# An antibody interface on a phage tail assembly protein

This site on a phage tail assembly protein from Eubacteriales poses a problem of mixed chemistry. Nonpolar side chains lie among charged residues and exposed loop backbone, so a binder must cover the former without depriving the latter of hydrogen-bonding partners.

The target sequence is: MEKEKKVMESVETDIKQEWLKIKLKTPVEYQGIQVESLDMSGMETLTGRDLNAIYDLYANMGGSGIIMQEATLLFAQLIASKVTGFPLELFYAMKAGDSVKLKNRVYRFFFLEG

The starting binder, an antibody Fv, is: VH: EVQLVESGGGLVKPGGSLRLSCAASGFSFGGYNMHWVRQTPEKRLEWVATILPSSPYKYFPDSVKGRFTISRDNAKNSLYLQMNSLRAEDTAVYYCARSDYILDGKFIHGMDVWGQGTTVTVSS VL: DIVMTQTPLSLSVTPGQPASISCKSSQRLVGLLGYNFLNWYLQKPGQSPQLLIYYASNRFSGVPDRFSGSGSGTDFTLKISRVEAEDVGVYYCMQNFNVRYTFGGGTKVEIK

Predicted starting complex, target first:
Amino acid sequence: MEKEKKVMESVETDIKQEWLKIKLKTPVEYQGIQVESLDMSGMETLTGRDLNAIYDLYANMGGSGIIMQEATLLFAQLIASKVTGFPLELFYAMKAGDSVKLKNRVYRFFFLEG
Amino acid sequence: EVQLVESGGGLVKPGGSLRLSCAASGFSFGGYNMHWVRQTPEKRLEWVATILPSSPYKYFPDSVKGRFTISRDNAKNSLYLQMNSLRAEDTAVYYCARSDYILDGKFIHGMDVWGQGTTVTVSS
Amino acid sequence: DIVMTQTPLSLSVTPGQPASISCKSSQRLVGLLGYNFLNWYLQKPGQSPQLLIYYASNRFSGVPDRFSGSGSGTDFTLKISRVEAEDVGVYYCMQNFNVRYTFGGGTKVEIK
């Protein structure tokens, strides 16, 4: 029972870690390098201070009247920039399908998983 | 207080090896791009290595590629530079530095915190 | 690699007078969003480098407003409107347009 529970927890942890690594359908070349995946595991260690900084930047970029749907993608891109170390320009260059995948993984992390 | 402290410098013979360490404190180390930058005796600054928060992304100039390895231990808030096959031209003060693209609600792109440096001398 | 050329190599400035430092890159440093990927650093005597300017013209937190950066593309300038004693040191430009970061050769600023 205890041994089987630990094995199941380890498998679930491995799936979560793989789930947080986003493989791009279309790799992006940025600054002379080919980016084939995004490691979003750093979301696990974000603090409230980190989120406050992201919310401030999000609000400054949105100004008055920003539409929530666009802001949701932008929020995911800011989170990704913070945890991957890539600049926002990389995420703007990603194909739409990969961008939606990123948005959905960030949404899942904040609203469904934790 | 945000701080970076390098250690591990010293005198080494050509062909030798040396491991530098950088201890970080006062910030969320795992979310930052980390760099090694060296300053030659002629006071020129040369970038040496970069490692992103996720470890697959590491970058080096041609002058050290294949000889230097960069690594980080986010649990220990530590950055490392393994230097092998050292040459006289590797003599320098080695700084660690951090950068991020988002800091304090602003887009920033620069090395905003540097350590005090550790000296590496490669001499017969 | 992107070559960064600084001029002059040194400046000797009377306190309270302006100073101007040029940095030229061998290629354009403009990114997709229109930002110029150029930093200015100051290394005061006995200290490590410190960030002054990022994105060519943005002052880093705590940097006095007498420092200003300008320029775009390949030509960049750092200006100090009134040089003070604590401004002595070596100024470096750096490009972070690509992952192979390169620095200018430095400009030493001294007080007469």

Structures and outcomes alike are computed rather than measured, each effect coming from a comparison of predicted interfaces. Each variant is built on and compared with the incumbent, the best design so far. Numbering is sequential along each chain and follows no antibody scheme.

## The rim of the interface

With heavy-chain p.Ser54Tyr and light-chain p.Phe97Ser, the binder is predicted to bind far less avidly, and the starting design remains the incumbent. There, heavy-chain Ser54 rests against target Asp39, and the backbone of light-chain Phe97 hydrogen-bonds to target Gln31. Tyrosine may be too bulky for the serine's place, but the variant cannot be positioned reliably, and either substitution could be responsible.

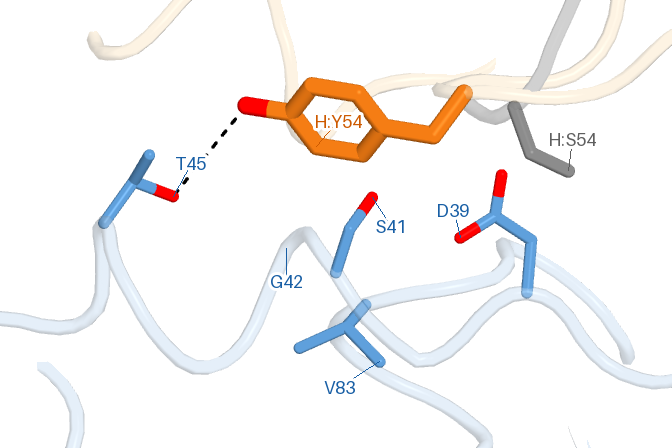
Heavy-chain p.Ser54Tyr is shown near target Asp39, Thr45 and Val83, with the old side chain gray, the new one orange and target residues blue. Each close-up shows one of several predicted models, with close polar atoms joined by dashes; the discussion ignores those that don't recur across predictions.

When light-chain p.Leu33Asp and p.Val99Ala enter the binder, predicted affinity falls sharply, and neither is kept. In the incumbent, light-chain Leu33 lies against target Glu89 and Tyr92, its backbone bonding to the glutamate, while light-chain Val99 covers target Ile33. Aspartate could repel the glutamate, and alanine offers less nonpolar surface, although no dependable bound structure is available to support either inference.

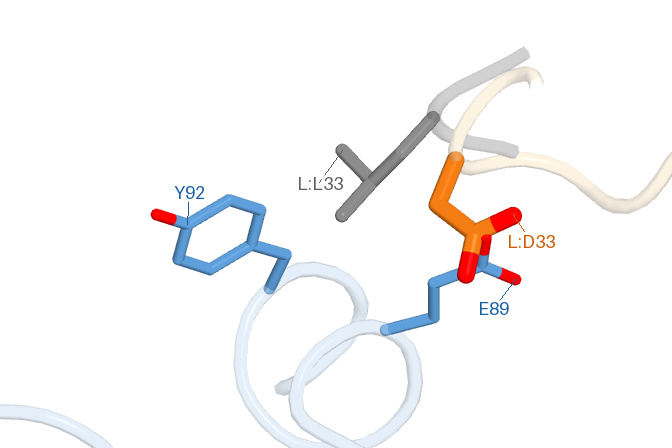
Light-chain p.Leu33Asp is overlaid on the incumbent's pose, beside target Glu89 and Tyr92.

With heavy-chain p.Gly31Asp and light-chain p.Leu32Arg applied, modelled binding is greatly reduced, so the incumbent stands. Heavy-chain Gly31 originally grazes target Lys82, and light-chain Leu32 meets target Glu89 through packing and a backbone hydrogen bond. Both new charges look complementary, yet the variant's placement on the target is uncertain. An opposite charge nearby seems insufficient to make a substitution favorable.

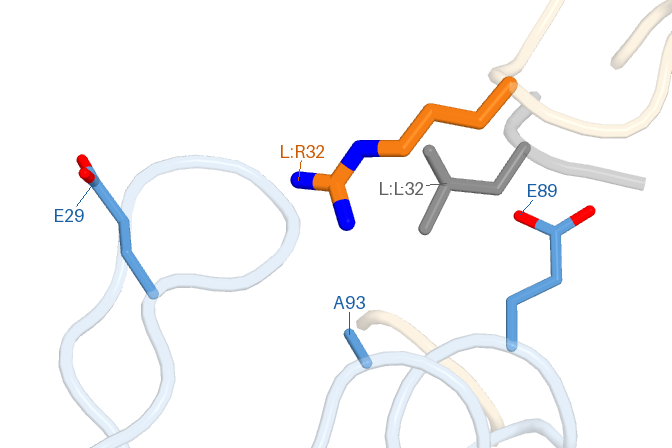
Light-chain p.Leu32Arg is overlaid on the incumbent's pose, with target Glu29, Glu89 and Ala93.

## The CDR3 loops and their neighbors

In the presence of heavy-chain p.Pro56Gln and p.Phe107Leu, computed binding appears greatly enhanced, and this variant becomes the incumbent. Heavy-chain Phe107 spans a hydrophobic patch of target Leu57, Met61, Leu78 and Leu88, of which leucine here retains Leu57 and Leu88. Heavy-chain position 56 has no stable contact before or after. Elsewhere, light-chain Leu32 reaches target Ala93, and light-chain Val99 reaches target Gly32. A smaller side chain may let the antibody settle better, or removing proline may relax its loop; the two effects cannot be separated.

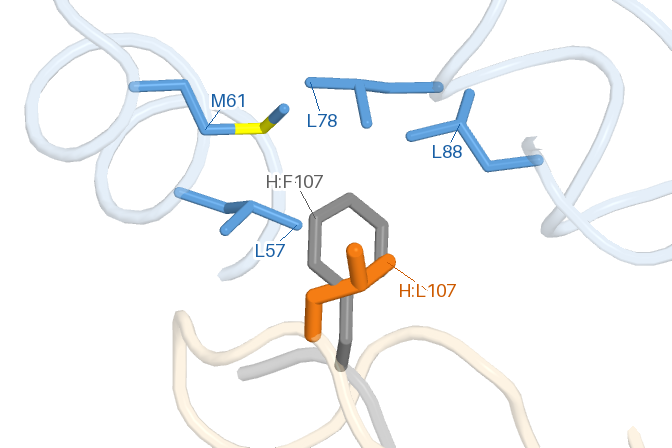
Heavy-chain p.Phe107Leu is shown with target Leu57, Met61, Leu78 and Leu88.

Computed against the incumbent, heavy-chain p.His109Asp with light-chain p.Asn96Thr is positive for binding, and both are carried forward. Neither position engages the target consistently in either form, and light-chain Asn98 loses its packing against target Gln31. The contacts do not explain the gain.

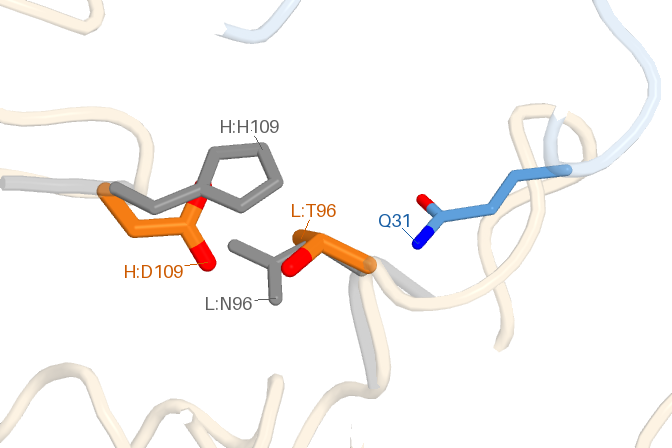
Light-chain p.Asn96Thr and heavy-chain p.His109Asp are shown with target Gln31.

Predicted binding after heavy-chain p.Tyr101Val and light-chain p.Gly31Asn is much weaker, and the pair is discarded. Heavy-chain Tyr101 lies across target Gly85, Phe86 and Pro87, whereas valine meets only target Ser81. Light-chain Asn31 hydrogen-bonds to target Glu89, which glycine scarcely reaches, and heavy-chain Gln56 gains a bond to target Ser37. However, light-chain Leu32 and Leu33 lose their backbone bonds to the glutamate, and the former also leaves target Tyr30. The cost may come from removing a flat ring from the target loop, from asparagine competing for the carboxylate, or from both.

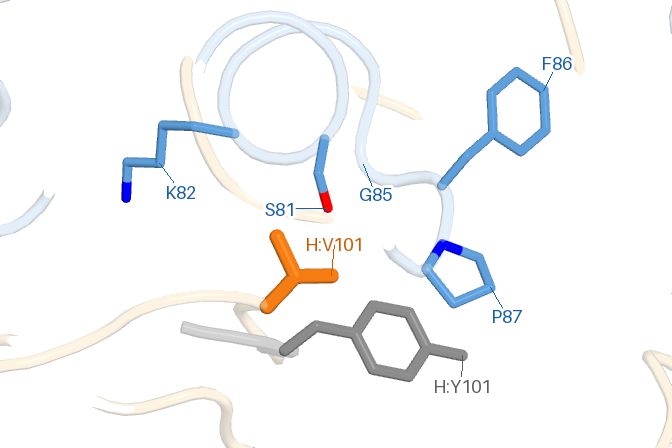
Heavy-chain p.Tyr101Val is shown with target Ser81, Gly85, Phe86 and Pro87.

With light-chain p.Gly34Gln and p.Asn98Tyr, the binder is expected to bind much as before, leaving the incumbent in place. Light-chain Gln34, like glycine, only brushes target Glu89. Light-chain Tyr98 turns a marginal approach to target Gln31 and Gly32 into close packing, but covering this polar loop seems to add little.

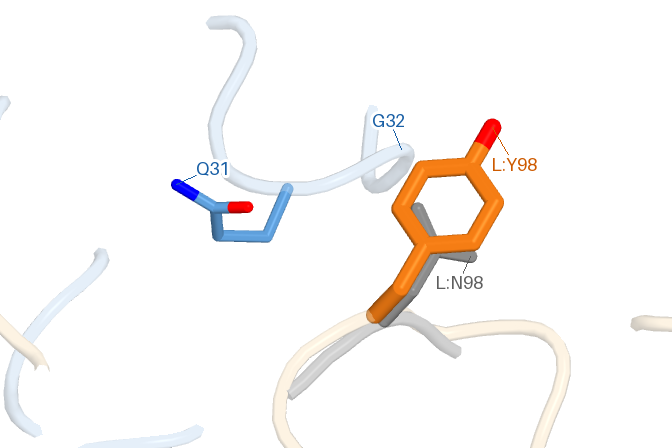
Light-chain p.Asn98Tyr is shown beside target Gln31 and Gly32.

When heavy-chain p.Pro53Ala and p.Gly105Arg are introduced, predicted affinity holds, and neither is retained. Alanine loosens the proline's contact with target Thr84, while heavy-chain Ser54 gains hydrogen bonds to that residue's backbone and to target Asp39. Where glycine hardly meets the helix, heavy-chain Arg105 lies against target Ala53 and forms a salt bridge with target Asp56. Gains and losses may cancel, or the ion pair may only just repay the cost of shedding water.

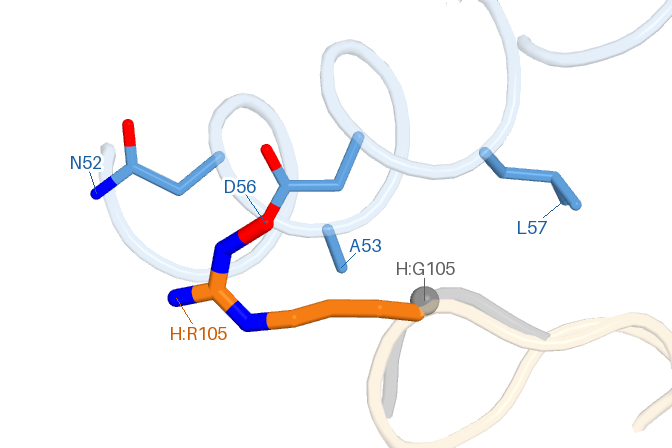
Heavy-chain p.Gly105Arg is shown with target Asn52, Ala53, Asp56 and Leu57.

## The light-chain loops around target Glu89

With light-chain p.Leu32Ile and p.Asn98Leu applied, modelled binding is maintained, and the incumbent stays. Light-chain Ile32 keeps the backbone bond to target Glu89 and the packing against Glu89 and Ala93, exchanging target Tyr30 for Tyr92. Light-chain Leu98 settles against target Gln31, light-chain Val99 leaves target Gly32, and heavy-chain Ser54 and Tyr57 gain bonds to target Asp39. Either aliphatic isomer seems to suit light-chain position 32.

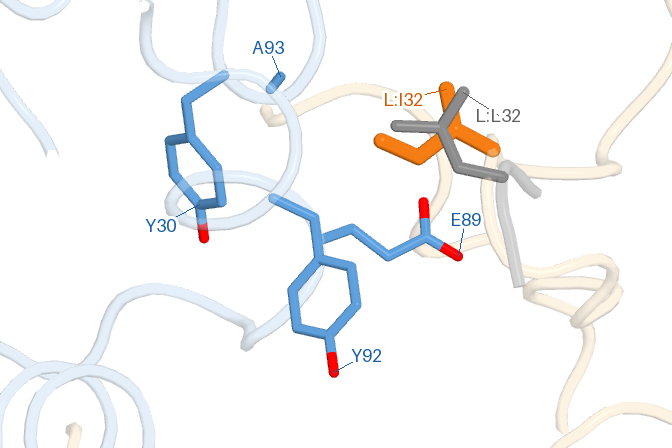
Light-chain p.Leu32Ile is shown among target Tyr30, Glu89, Tyr92 and Ala93.

In the presence of heavy-chain p.Gly105Tyr and light-chain p.Leu32Arg, computed binding appears diminished, and the variant is set aside. Heavy-chain Tyr105 adds packing along target Asn52, Ala53 and Asp56. Light-chain Arg32 preserves the backbone bond to target Glu89 but gives up the leucine's packing against target Tyr30, Glu89 and Ala93. Both variants carrying this arginine fare worse, which suggests that the position prefers a nonpolar side chain, though neither isolates it.

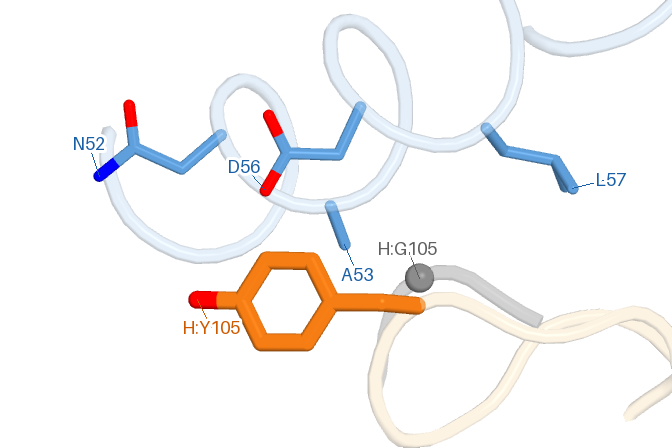
Heavy-chain p.Gly105Tyr is shown with target Asn52, Ala53, Asp56 and Leu57.

Computed against the incumbent, heavy-chain p.Leu107Val with light-chain p.Phe37His is flat for binding and is not adopted. Heavy-chain Leu107 now touches target Leu57, Met61 and Leu88, while the shorter valine reaches only Leu57. Histidine replaces the phenylalanine's packing against target Glu89 with a hydrogen bond. Heavy-chain Ile102 shifts from target Leu78 to Ser81, and light-chain Leu32 adds a backbone bond to target Tyr30 and contact with Tyr92. These adjustments may offset the reduced coverage of the hydrophobic patch.

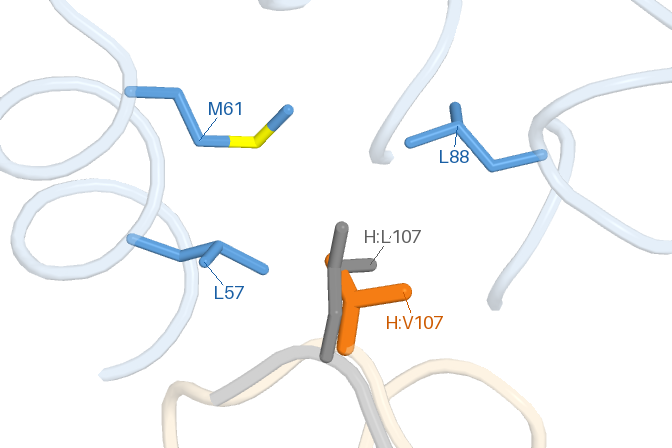
Heavy-chain p.Leu107Val is shown with target Leu57, Met61 and Leu88.

Predicted binding after light-chain p.Phe37Tyr and p.Asn98Asp is about the same, so the incumbent continues. Tyrosine keeps the ring against target Glu89 and adds a hydrogen bond to it, while aspartate stays as loosely associated with target Gln31 and Gly32 as asparagine. The new bond may simply replace one that the carboxylate makes with water.

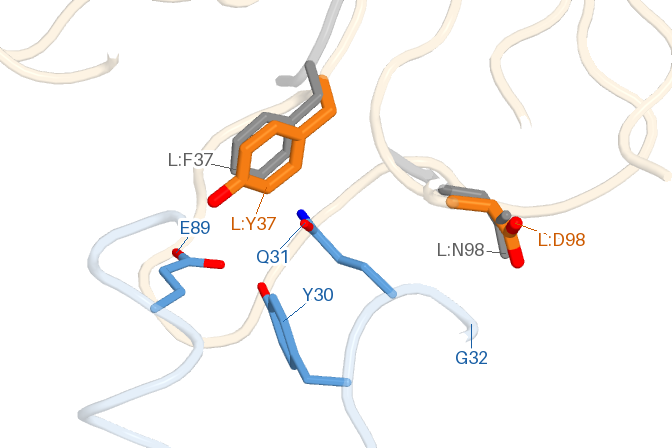
Light-chain p.Phe37Tyr and p.Asn98Asp are shown with target Tyr30, Gln31, Gly32 and Glu89.

With light-chain p.Phe37Asp and p.Asn98Gln, the binder is predicted to bind about as avidly as the incumbent, which is retained. Aspartate removes the ring's packing and brings a like charge close to target Glu89, while glutamine merely skims target Gln31. New contacts from light-chain Leu32 to target Tyr92 and from light-chain Leu33 to target Leu88 may compensate. Both substituted positions seem permissive.

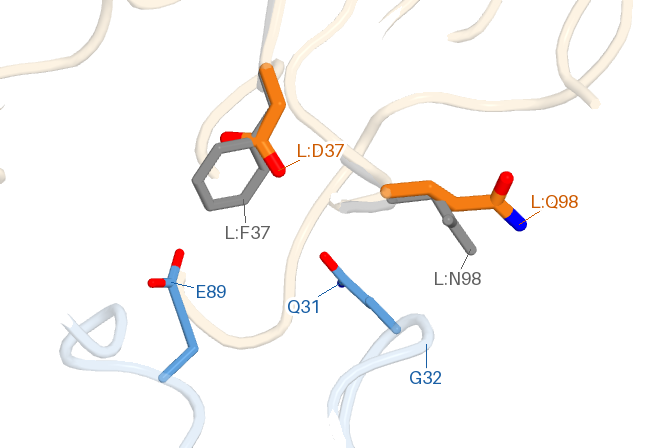
Light-chain p.Phe37Asp and p.Asn98Gln are shown with target Gln31, Gly32 and Glu89.

## The heavy-chain face and its polar border

When heavy-chain p.Gly31Lys and p.Tyr101Phe are put into the binder, predicted affinity rises, giving a new incumbent. Where glycine only grazes target Lys82, heavy-chain Lys31 lies against target Thr45, bonds to its backbone and forms a salt bridge with target Asp50. Heavy-chain Phe101 preserves the contacts with target Gly85, Phe86 and Pro87, suggesting that the hydroxyl is dispensable. Heavy-chain Ser54 and Gln56 also gain bonds to target Asp39. The lysine's reach and charge offer a plausible explanation, but its contribution is not isolated.

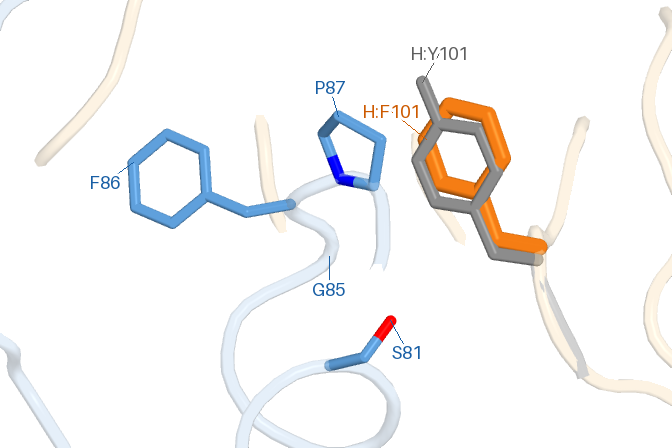
Heavy-chain p.Tyr101Phe is shown with target Ser81, Gly85, Phe86 and Pro87.

With heavy-chain p.Tyr59Phe and p.Ile102Gln applied, binding is expected to be maintained, and neither is carried forward. Heavy-chain Phe59 closes on target Ile33, which tyrosine only skirts. Heavy-chain Gln102 keeps the isoleucine's packing against target Leu57 and Lys82, but loses the backbone bond to that lysine and trades packing against target Leu78 for a bond to its backbone. A polar group may be acceptable here because it finds a partner.

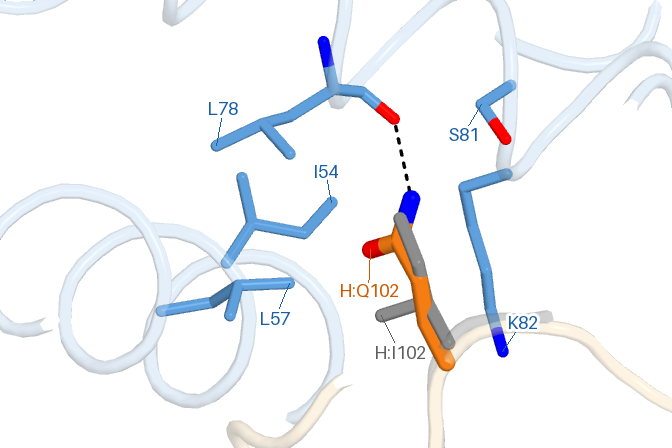
Heavy-chain p.Ile102Gln is shown among target Ile54, Leu57, Leu78, Ser81 and Lys82.

In the presence of heavy-chain p.Gln56Arg and light-chain p.Val99Ile, modelled binding appears unaffected, and the incumbent is kept. Arginine replaces the glutamine's hydrogen bond to target Asp39 with a salt bridge, but approaches the positive target Lys21, and heavy-chain Ser54 loses its bond to the aspartate. These effects plausibly cancel. Light-chain Ile99 reproduces the valine's backbone bond with target Gln31 and its packing against target Gly32 and Ile33.

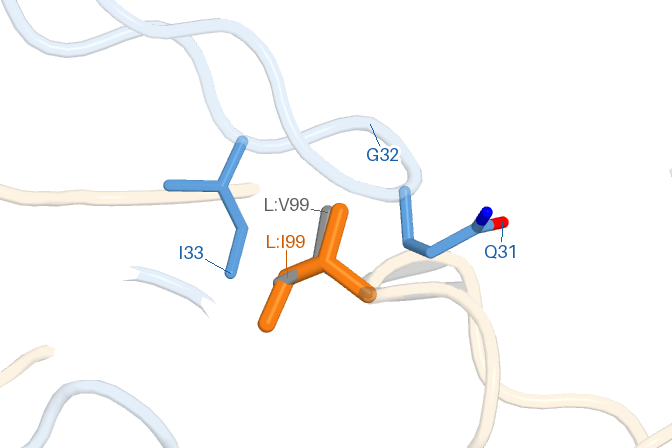
Light-chain p.Val99Ile is shown with target Gln31, Gly32 and Ile33.

## The interface as a whole

The best design carries heavy-chain p.Gly31Lys, p.Pro56Gln, p.Tyr101Phe, p.Phe107Leu and p.His109Asp, together with light-chain p.Asn96Thr. Its interface is confidently modelled, and it is predicted to bind far better than the starting design.

Its sequence is: VH: EVQLVESGGGLVKPGGSLRLSCAASGFSFGKYNMHWVRQTPEKRLEWVATILPSSQYKYFPDSVKGRFTISRDNAKNSLYLQMNSLRAEDTAVYYCARSDFILDGKLIDGMDVWGQGTTVTVSS VL: DIVMTQTPLSLSVTPGQPASISCKSSQRLVGLLGYNFLNWYLQKPGQSPQLLIYYASNRFSGVPDRFSGSGSGTDFTLKISRVEAEDVGVYYCMQTFNVRYTFGGGTKVEIK

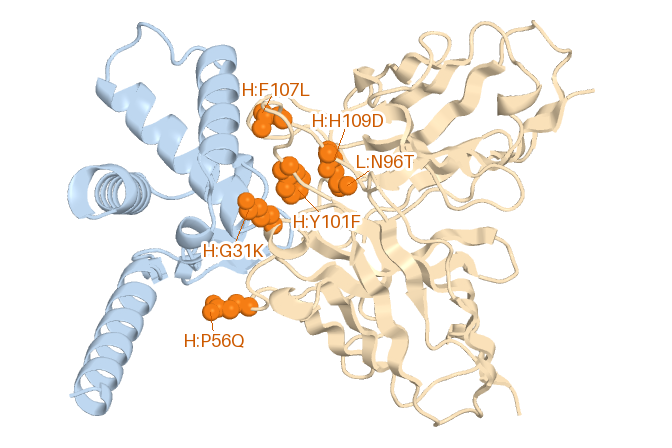
The final complex is shown with the target pale blue, the binder pale orange and side chains that differ from the start as orange spheres.

The predictions favor a largely nonpolar center: an aromatic ring at heavy-chain position 101 over target Gly85 to Pro87, and a modest aliphatic side chain at heavy-chain 107 against target Leu57. Heavy-chain 102 accepts isoleucine or a hydrogen-bonded glutamine. At the border, they favor heavy-chain Lys31 toward target Asp50, and heavy-chain Ser54 and Gln56 toward target Asp39. Heavy-chain Asp109 and light-chain Thr96 are favored as a pair, without an evident structural reason.

On the light chain, the favored arrangement places aliphatic residues at positions 32 and 33, with their backbones bonded to target Glu89, and valine or isoleucine at position 99 against target Ile33. Light-chain positions 37 and 98 tolerate varied chemistry, and variants with added contacts at heavy-chain 105 show no net benefit.

Because every substitution comes paired with another, the cautions are provisional. The predictions disfavor variants that put charge at light-chain 32 or 33, remove the ring at heavy-chain 101, add bulk at heavy-chain 54, or disrupt the backbone bonds to target Glu89.